Engineer: Which surface of the target does this binder cover? The target is a DUF4325 domain-containing protein from Moraxellaceae, and the binder is a 94-residue minibinder.

Target sequence: MSIINVANDFSLMPSGRHRSDGSYTGDHFYEILIREIEKVPEDEKIIINFDGVLAAGSSFLEQAFAGLIREKKISKSQFFNKFEIVANEYPEIREKVKRYVSEA

Starting binder sequence: SEEERARRAELKEDLIERVNAYAVVVIEGGGDPAKLEEIREEIREFFRRTGIPREIQRVVFRSLAEMRRAPDRASKIRVHRRLRRAIDRAPFFN

This is the structural model for those sequences.
Amino acid sequence: MSIINVANDFSLMPSGRHRSDGSYTGDHFYEILIREIEKVPEDEKIIINFDGVLAAGSSFLEQAFAGLIREKKISKSQFFNKFEIVANEYPEIREKVKRYVSEA
Amino acid sequence: SEEERARRAELKEDLIERVNAYAVVVIEGGGDPAKLEEIREEIREFFRRTGIPREIQRVVFRSLAEMRRAPDRASKIRVHRRLRRAIDRAPFFN
Repeated sequence: MSIINVANDFSLMPSGRHRSDGSYTGDHFYEILIREIEKVPEDEKIIINFDGVLAAGSSFLEQAFAGLIREKKISKSQFFNKFEIVANEYPEIREKVKRYVSEA
Repeated sequence: SEEERARRAELKEDLIERVNAYAVVVIEGGGDPAKLEEIREEIREFFRRTGIPREIQRVVFRSLAEMRRAPDRASKIRVHRRLRRAIDRAPFFN
């Protein structure tokens, strides 16, 4: 089982879409997600834990997660089967990720 | 009504996005005064056009000022978390 703890492993406040917007952006995190998909066995889930972040920007979330669908790295159903988004502190983060993937 | 609840949920989400943008500049972005003032004015205009209760507006502006003046990163983070709780719990949004 693979777990990415966003606050500790990436950023307390991920924001921005592209690397030109800052250090901890959606396209940066997208690359991390791609590497994790390649590394983790097909039958194991990847947990993305947002608990502990102070914020996660909408452009960040959309670029990182909807990017997987746009670039045809996985299908929408494969996303929901493969990934578990944990966001108990700020549930709107999980809701936004689900929305962006569903609408991609 | 269901429409009013949906509208208030969208307003809450938009307010949170704007408050988070301010916090990013204060906590991680070097605190550029021009950028902070730009975001603050955008929040003021947001409040003007949406009719969000003045009680919430006062809490937000006091918290932004407090966050800016806080002496260190940890204090700024505590102010932001307190503000987020106040927004999340405000009756107008629930």

Analyst: It covers a hydrophobic loop patch formed by target M13, L54 and A55, along with the more polar S58, E89, Y90, E92, K96 and R99. The binder reaches them through helices 1 and 4. All structures and binding outcomes here are computed estimates, and none is measured.

Engineer: Call the best design so far the parent. Does K76V improve its fit to the target?

Analyst: No, predicted binding worsens. Binder K76, in helix 4, has no stable contact with the target, yet the valine design cannot be placed reliably. The contacts don't explain the loss.

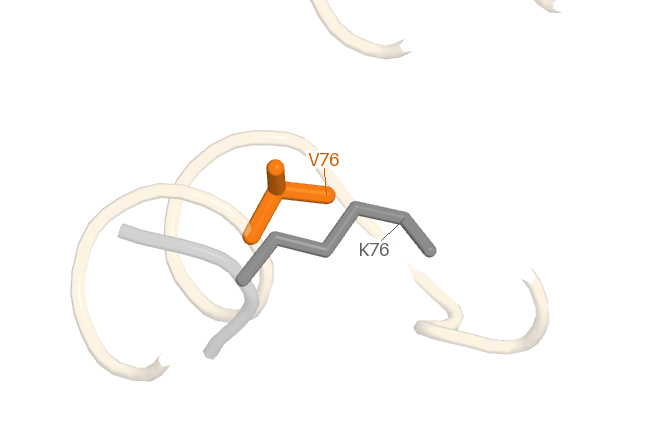
Binder edit K76V, with the old side chain gray and the new one orange; target residues, blue in other close-ups, are too distant to appear. Throughout, dashed lines are the polar contacts of just the one model drawn; the text follows the consensus of the predictions, so the two can differ.

Engineer: Is E17L an upgrade over the parent?

Analyst: No, it is a large predicted downgrade. Binder E17, in helix 1, hydrogen-bonds to the backbone and side chain of target S58 and forms a salt bridge with target K96. Leucine can do neither, which may be why no dependable pose emerges from this parent.

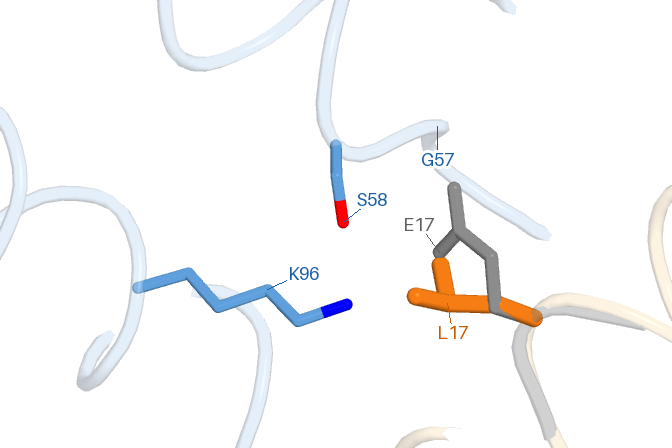
E17L laid onto the parent's pose, beside target G57, S58 and K96.

Engineer: Would R58D be preferred over the parent?

Analyst: No, neither is predicted to bind better, so the parent stays. Binder position 58, in helix 3, makes no lasting target contact with either residue, which probably explains why reversing its charge matters so little.

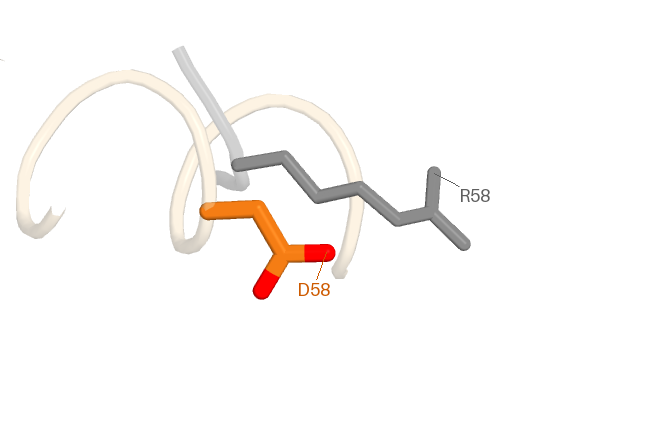
Binder edit R58D, with no target residue near enough to draw.

Engineer: Is N20A harmful or helpful to the complex?

Analyst: Very helpful in the prediction, and this design becomes the parent. In helix 1, binder N20 rests against target A55, whereas alanine meets target M13 and L54. A small nonpolar side chain plausibly lets the helix settle against that hydrophobic patch. The pose shifts: binder E13 gains a hydrogen bond to target S58 and loses its salt bridge to R99, while binder E17 gives up bonds to target S58 and K96 and lies against G57.

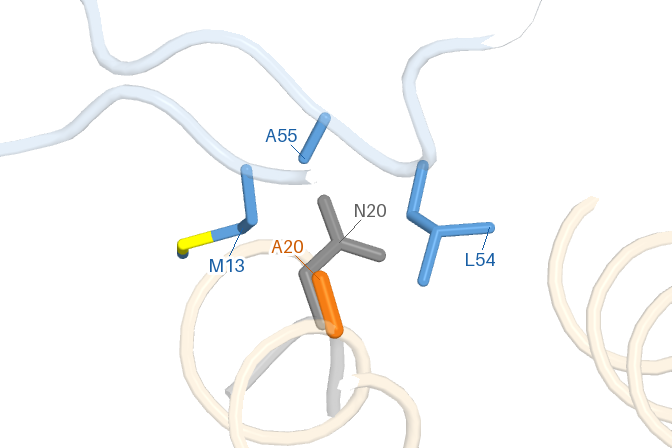
N20A with target M13, L54 and A55, the old binder laid onto the new pose.

Engineer: Does A21L/H80I improve binding?

Analyst: No, it makes predicted binding far worse. Binder A21 grazes target M13, but leucine holds no contact there. In helix 4, isoleucine keeps the contact that binder H80 has with target L54. The pose moves, perhaps to accommodate the larger leucine, though either edit could be responsible.

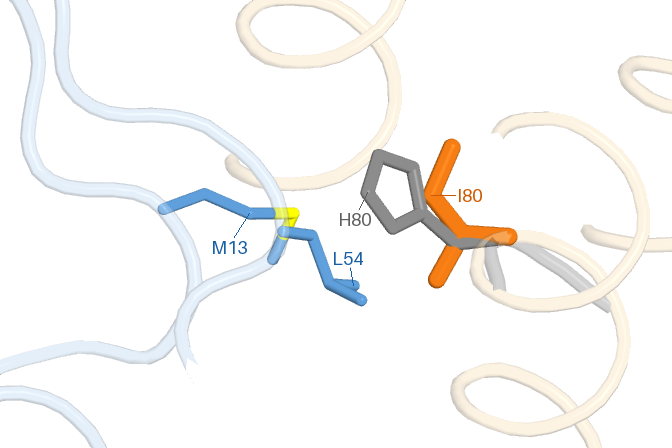
H80I with target M13 and L54, the old binder laid onto the new pose.

Engineer: How would you classify E17N/R84Q for affinity?

Analyst: As strongly affinity-reducing in the prediction, with no trustworthy pose. In the parent, binder E17 touches target M13 and G57. Binder R84, in helix 4, hydrogen-bonds to the target's L54 backbone, leans on Y90 and pairs with E92. Glutamine is shorter and cannot form that salt bridge, a plausible cost that can't be separated from the effect of E17N.

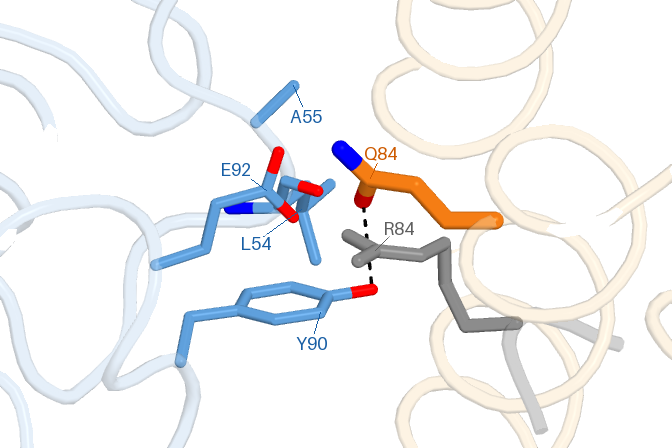
R84Q with target L54, A55, Y90 and E92.

Engineer: Does R81H/R84M improve complementarity at the interface?

Analyst: No, modelled binding worsens sharply. Binder R81 and R84 form salt bridges with target E89 and E92, respectively. Histidine only brushes target V53 and E89, while methionine keeps target Y90 but loses the salt bridge and the bond to the L54 backbone. This acidic stretch seems to want a positive partner.

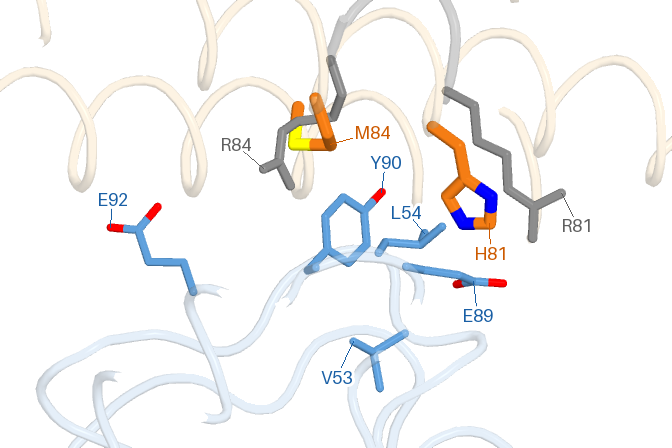
R81H/R84M with target V53, L54, E89, Y90 and E92.

Engineer: Is A20F/E38K an upgrade?

Analyst: Yes, it is a predicted upgrade, and both edits carry forward. Where binder A20 touches target M13 and L54, phenylalanine spreads across target M13, P14, S15, A55, A56 and G57. The pose shifts, and binder E17 regains a hydrogen bond to target S58. Binder position 38, in helix 2, has no persistent contact before or after, so the ring is the likelier contributor, though it isn't tested alone.

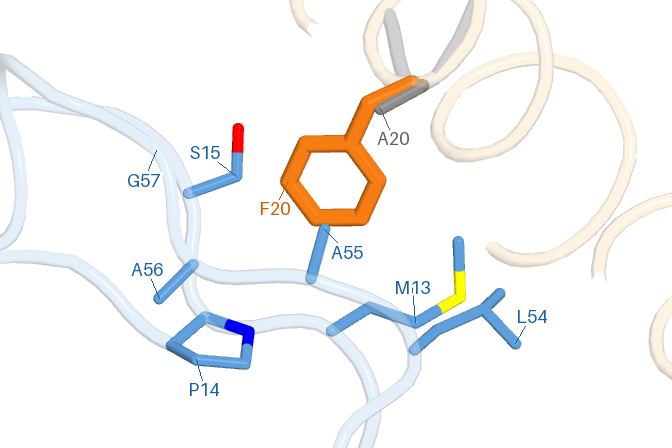
A20F with target M13, P14, S15, L54, A55, A56 and G57, the old binder laid onto the new pose.

Engineer: Would E17L/F20A be preferred over that parent?

Analyst: Yes, it is expected to bind better and becomes the parent, retaining K38. Binder position 17 trades its bonds to target S58 and K96 for nonpolar contact with M13 and G57, and binder A20 returns to target M13 and L54. As the pose shifts, binder E13 takes over the hydrogen bonds to target S58. That handover may explain why leucine suits this design despite its large cost in the starting one, which has N20.

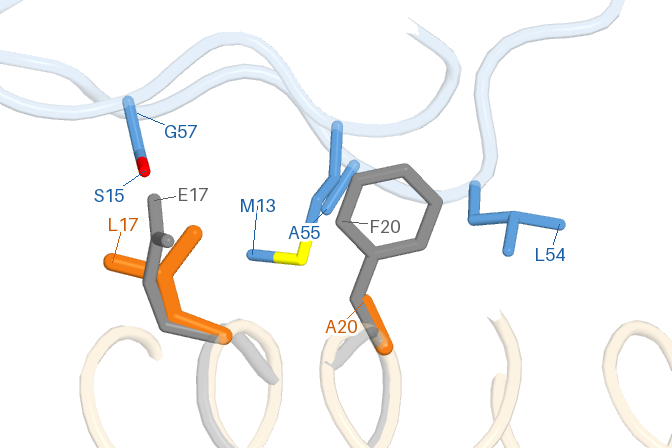
E17L/F20A with target M13, S15, L54, A55 and G57, the old binder laid onto the new pose.

Engineer: Does A20M/H80F harm or help the complex?

Analyst: It is predicted to harm it greatly. Binder M20 keeps target M13 but exchanges L54 for A55, while binder F80 stays on target L54. In the altered pose, binder E13 loses its bond to the target's S58 backbone and binder L17 leaves target M13. The added bulk may push helix 1 out of place.

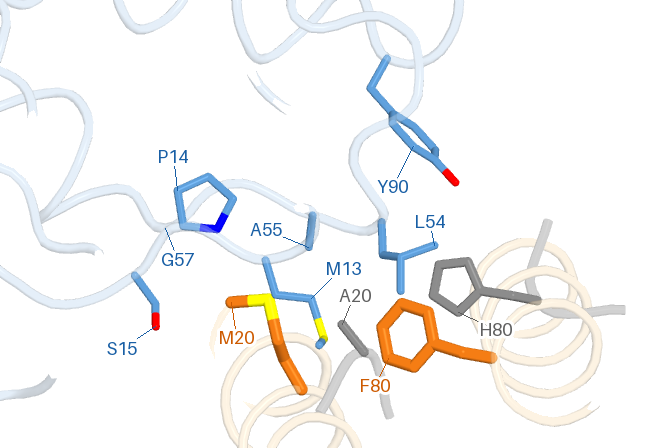
A20M/H80F with target M13, P14, S15, L54, A55, G57 and Y90.

Engineer: Does R81G improve binding?

Analyst: No, it is roughly neutral in the prediction, and the parent stays. Glycine gives up the salt bridge to target E89 and only skims Y90, and binder I27 loses touch with target L54. That bridge appears dispensable, which casts suspicion on R84M in the earlier R81H/R84M design.

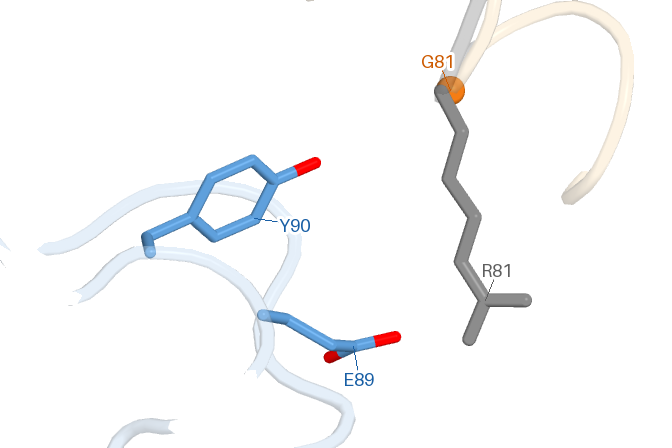
R81G with target E89 and Y90.

Engineer: Is E28L/R81M affinity-enhancing, affinity-reducing or neutral?

Analyst: Affinity-reducing, as modelled. Binder position 28, in helix 1, touches target L12 with either side chain. Binder M81 still lies against target E89 but cannot form the salt bridge. Since glycine loses that bridge at no clear cost, E28L may be responsible, though the contacts don't show how.

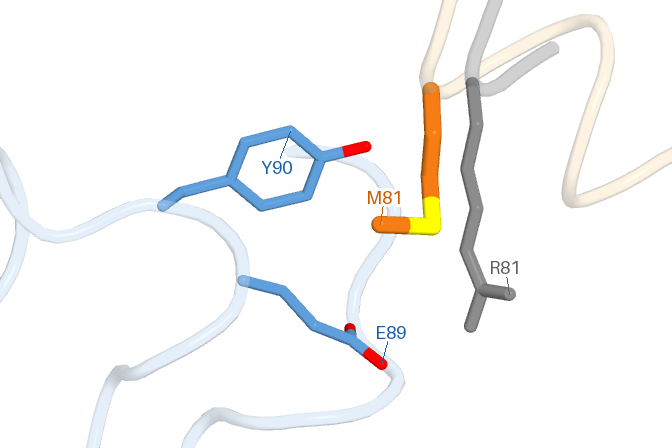
R81M with target E89 and Y90.

Engineer: Does E13D/H80Q give a better fit at the interface?

Analyst: No, computed binding is much worse. Binder D13 keeps a hydrogen bond to target S58 and the salt bridge to K96, but loses the S58 backbone bond and the close fit against G57 and S58. Binder Q80 stays on target L54 and adds a bond to its backbone. Aspartate, one carbon shorter than glutamate, may lack the reach, although both edits could contribute.

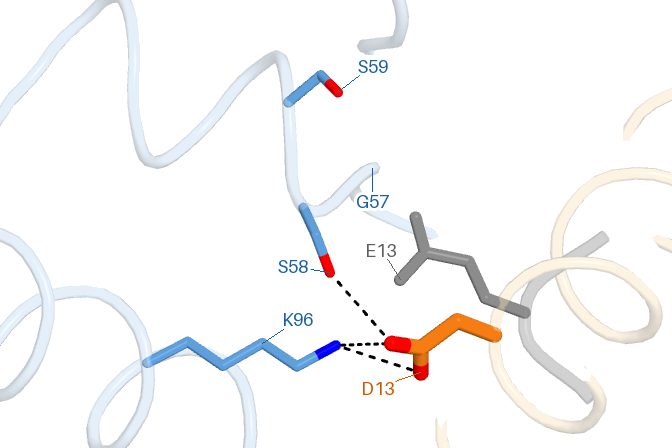
E13D with target G57, S58, S59 and K96.

Engineer: Is R81K an upgrade over the parent?

Analyst: No, it is a predicted sideways move and isn't kept. Lysine preserves the salt bridge to target E89 with less packing, and binder I27 slips off target L54. Keeping the charge thus fares much like removing the side chain, suggesting a tolerant position.

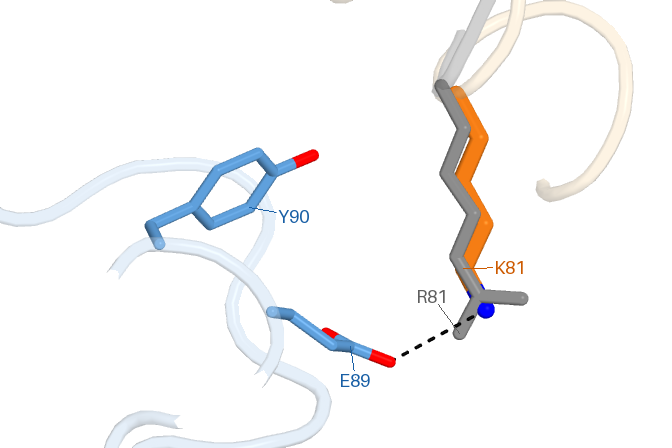
R81K with target E89 and Y90.

Engineer: Would E13D/V24W be preferred for engaging the target?

Analyst: No, the parent is predicted to bind far better. Here binder D13 retains the bonds to target S58 and K96, losing only G57. In helix 1, binder V24 touches target M13, whereas tryptophan lies on target L12 and L54. Binder L17 and I27 lose target M13 and L54, respectively, so the large ring may disturb its neighbours.

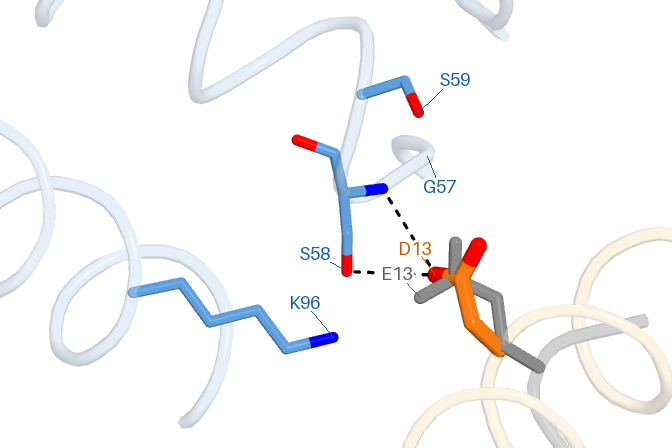
E13D with target G57, S58, S59 and K96.

Engineer: Is I16E harmful or helpful?

Analyst: Neither; predicted binding is about the same, and the parent stays. Binder position 16, in helix 1, makes only glancing contact with target A55 either way, so it is probably peripheral enough to accept a charge. Binder H80 gains a bond to the target's L54 backbone without evident benefit.

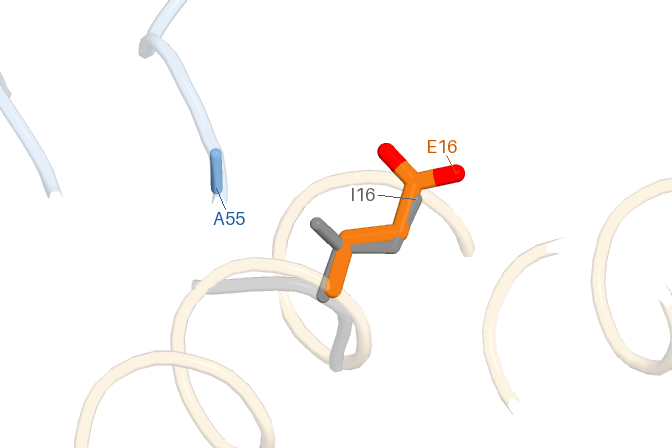
I16E with target A55.

Engineer: Does L17F/A20I improve binding?

Analyst: No, predicted binding is far worse, and the binder's placement becomes uncertain. In the parent, binder L17 and A20 sit a helical turn apart and share target M13, also touching G57 and L54, respectively. Enlarging both may overcrowd that surface.

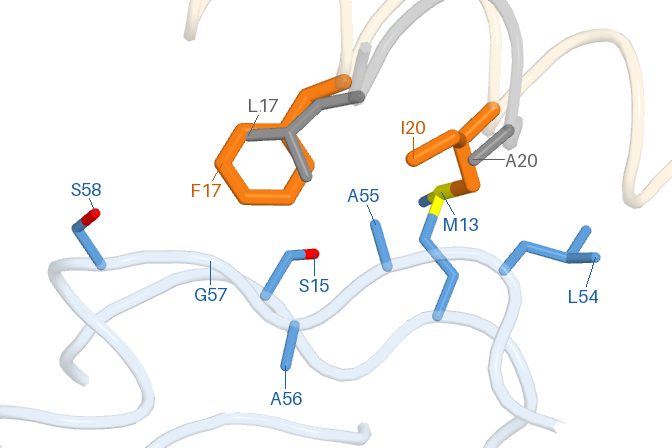
L17F/A20I with target M13, S15, L54, A55, A56, G57 and S58.

Engineer: How would you classify L17Y/R73S?

Analyst: As sharply reducing predicted affinity. Beyond leucine's contacts with target M13 and G57, tyrosine reaches P14, S15, A55 and A56 and hydrogen-bonds to the P14 and G57 backbones. In helix 4, serine drops binder R73's faint contact with target L12, and binder I27 also leaves target L54. The contacts don't account for so large a loss, and a wider footprint is no guarantee of improvement.

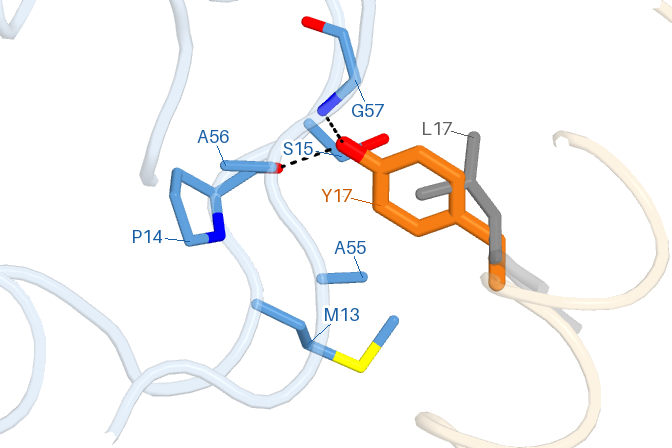
L17Y with target M13, P14, S15, A55, A56 and G57.

Engineer: Does V24W alone improve complementarity?

Analyst: No, modelled binding worsens. Tryptophan keeps valine's contact with target M13 and adds L12, but binder L17 again loses target M13, and binder I27 loses target L54, consistent with crowding. The drop is smaller than with E13D/V24W, suggesting that E13D adds a cost in that pair.

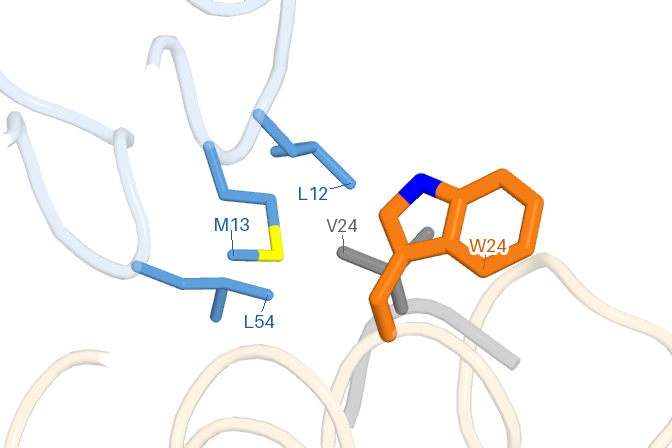
V24W with target L12, M13 and L54.

Engineer: Which design is best overall?

Analyst: The one produced by E17L/F20A, which differs from the start by E17L/N20A/E38K. It is predicted to bind far better than the starting design, and its interface is modelled with confidence.

Final binder sequence: SEEERARRAELKEDLILRVAAYAVVVIEGGGDPAKLEKIREEIREFFRRTGIPREIQRVVFRSLAEMRRAPDRASKIRVHRRLRRAIDRAPFFN

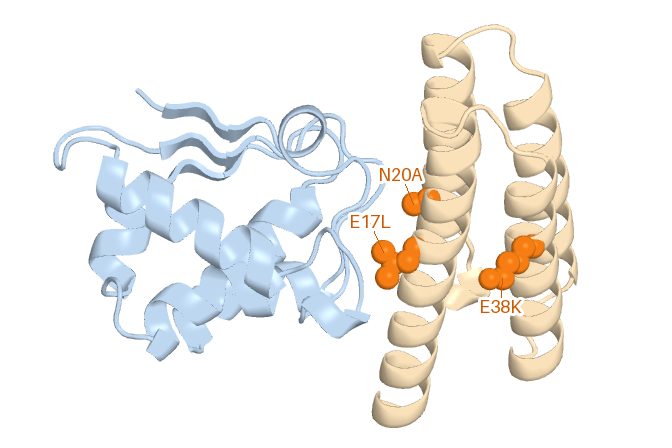
The whole final complex, with the target pale blue, the binder pale orange and the side chains of E17L/N20A/E38K as orange spheres.

Engineer: What does this target want from a binder?

Analyst: The predictions favor modestly sized nonpolar side chains along helix 1. Binder L17, A20, A21 and V24 gather around target M13, while binder A20, I27 and H80 cover target L54. N20A is the clearest single gain. Binder positions 17 and 20 are best chosen together, since F20 fares well beside E17, and L17 fares well beside A20 but poorly beside N20.

Around that core, they favor glutamate at binder position 13, reaching target S58 and K96, and arginine at binder position 84, meeting target Y90 and E92, though the evidence for both comes from paired edits. Binder positions 16, 58 and 81 tolerate the single edits tried, and K38 has no demonstrated role of its own.

They argue against tryptophan at binder position 24, valine at 76, shortening E13 and removing both positive charges at 81 and 84. Once L17 and A20 are in place, every design that adds bulk at 17, 20 or 24 is predicted to bind worse, so that face is best kept compact.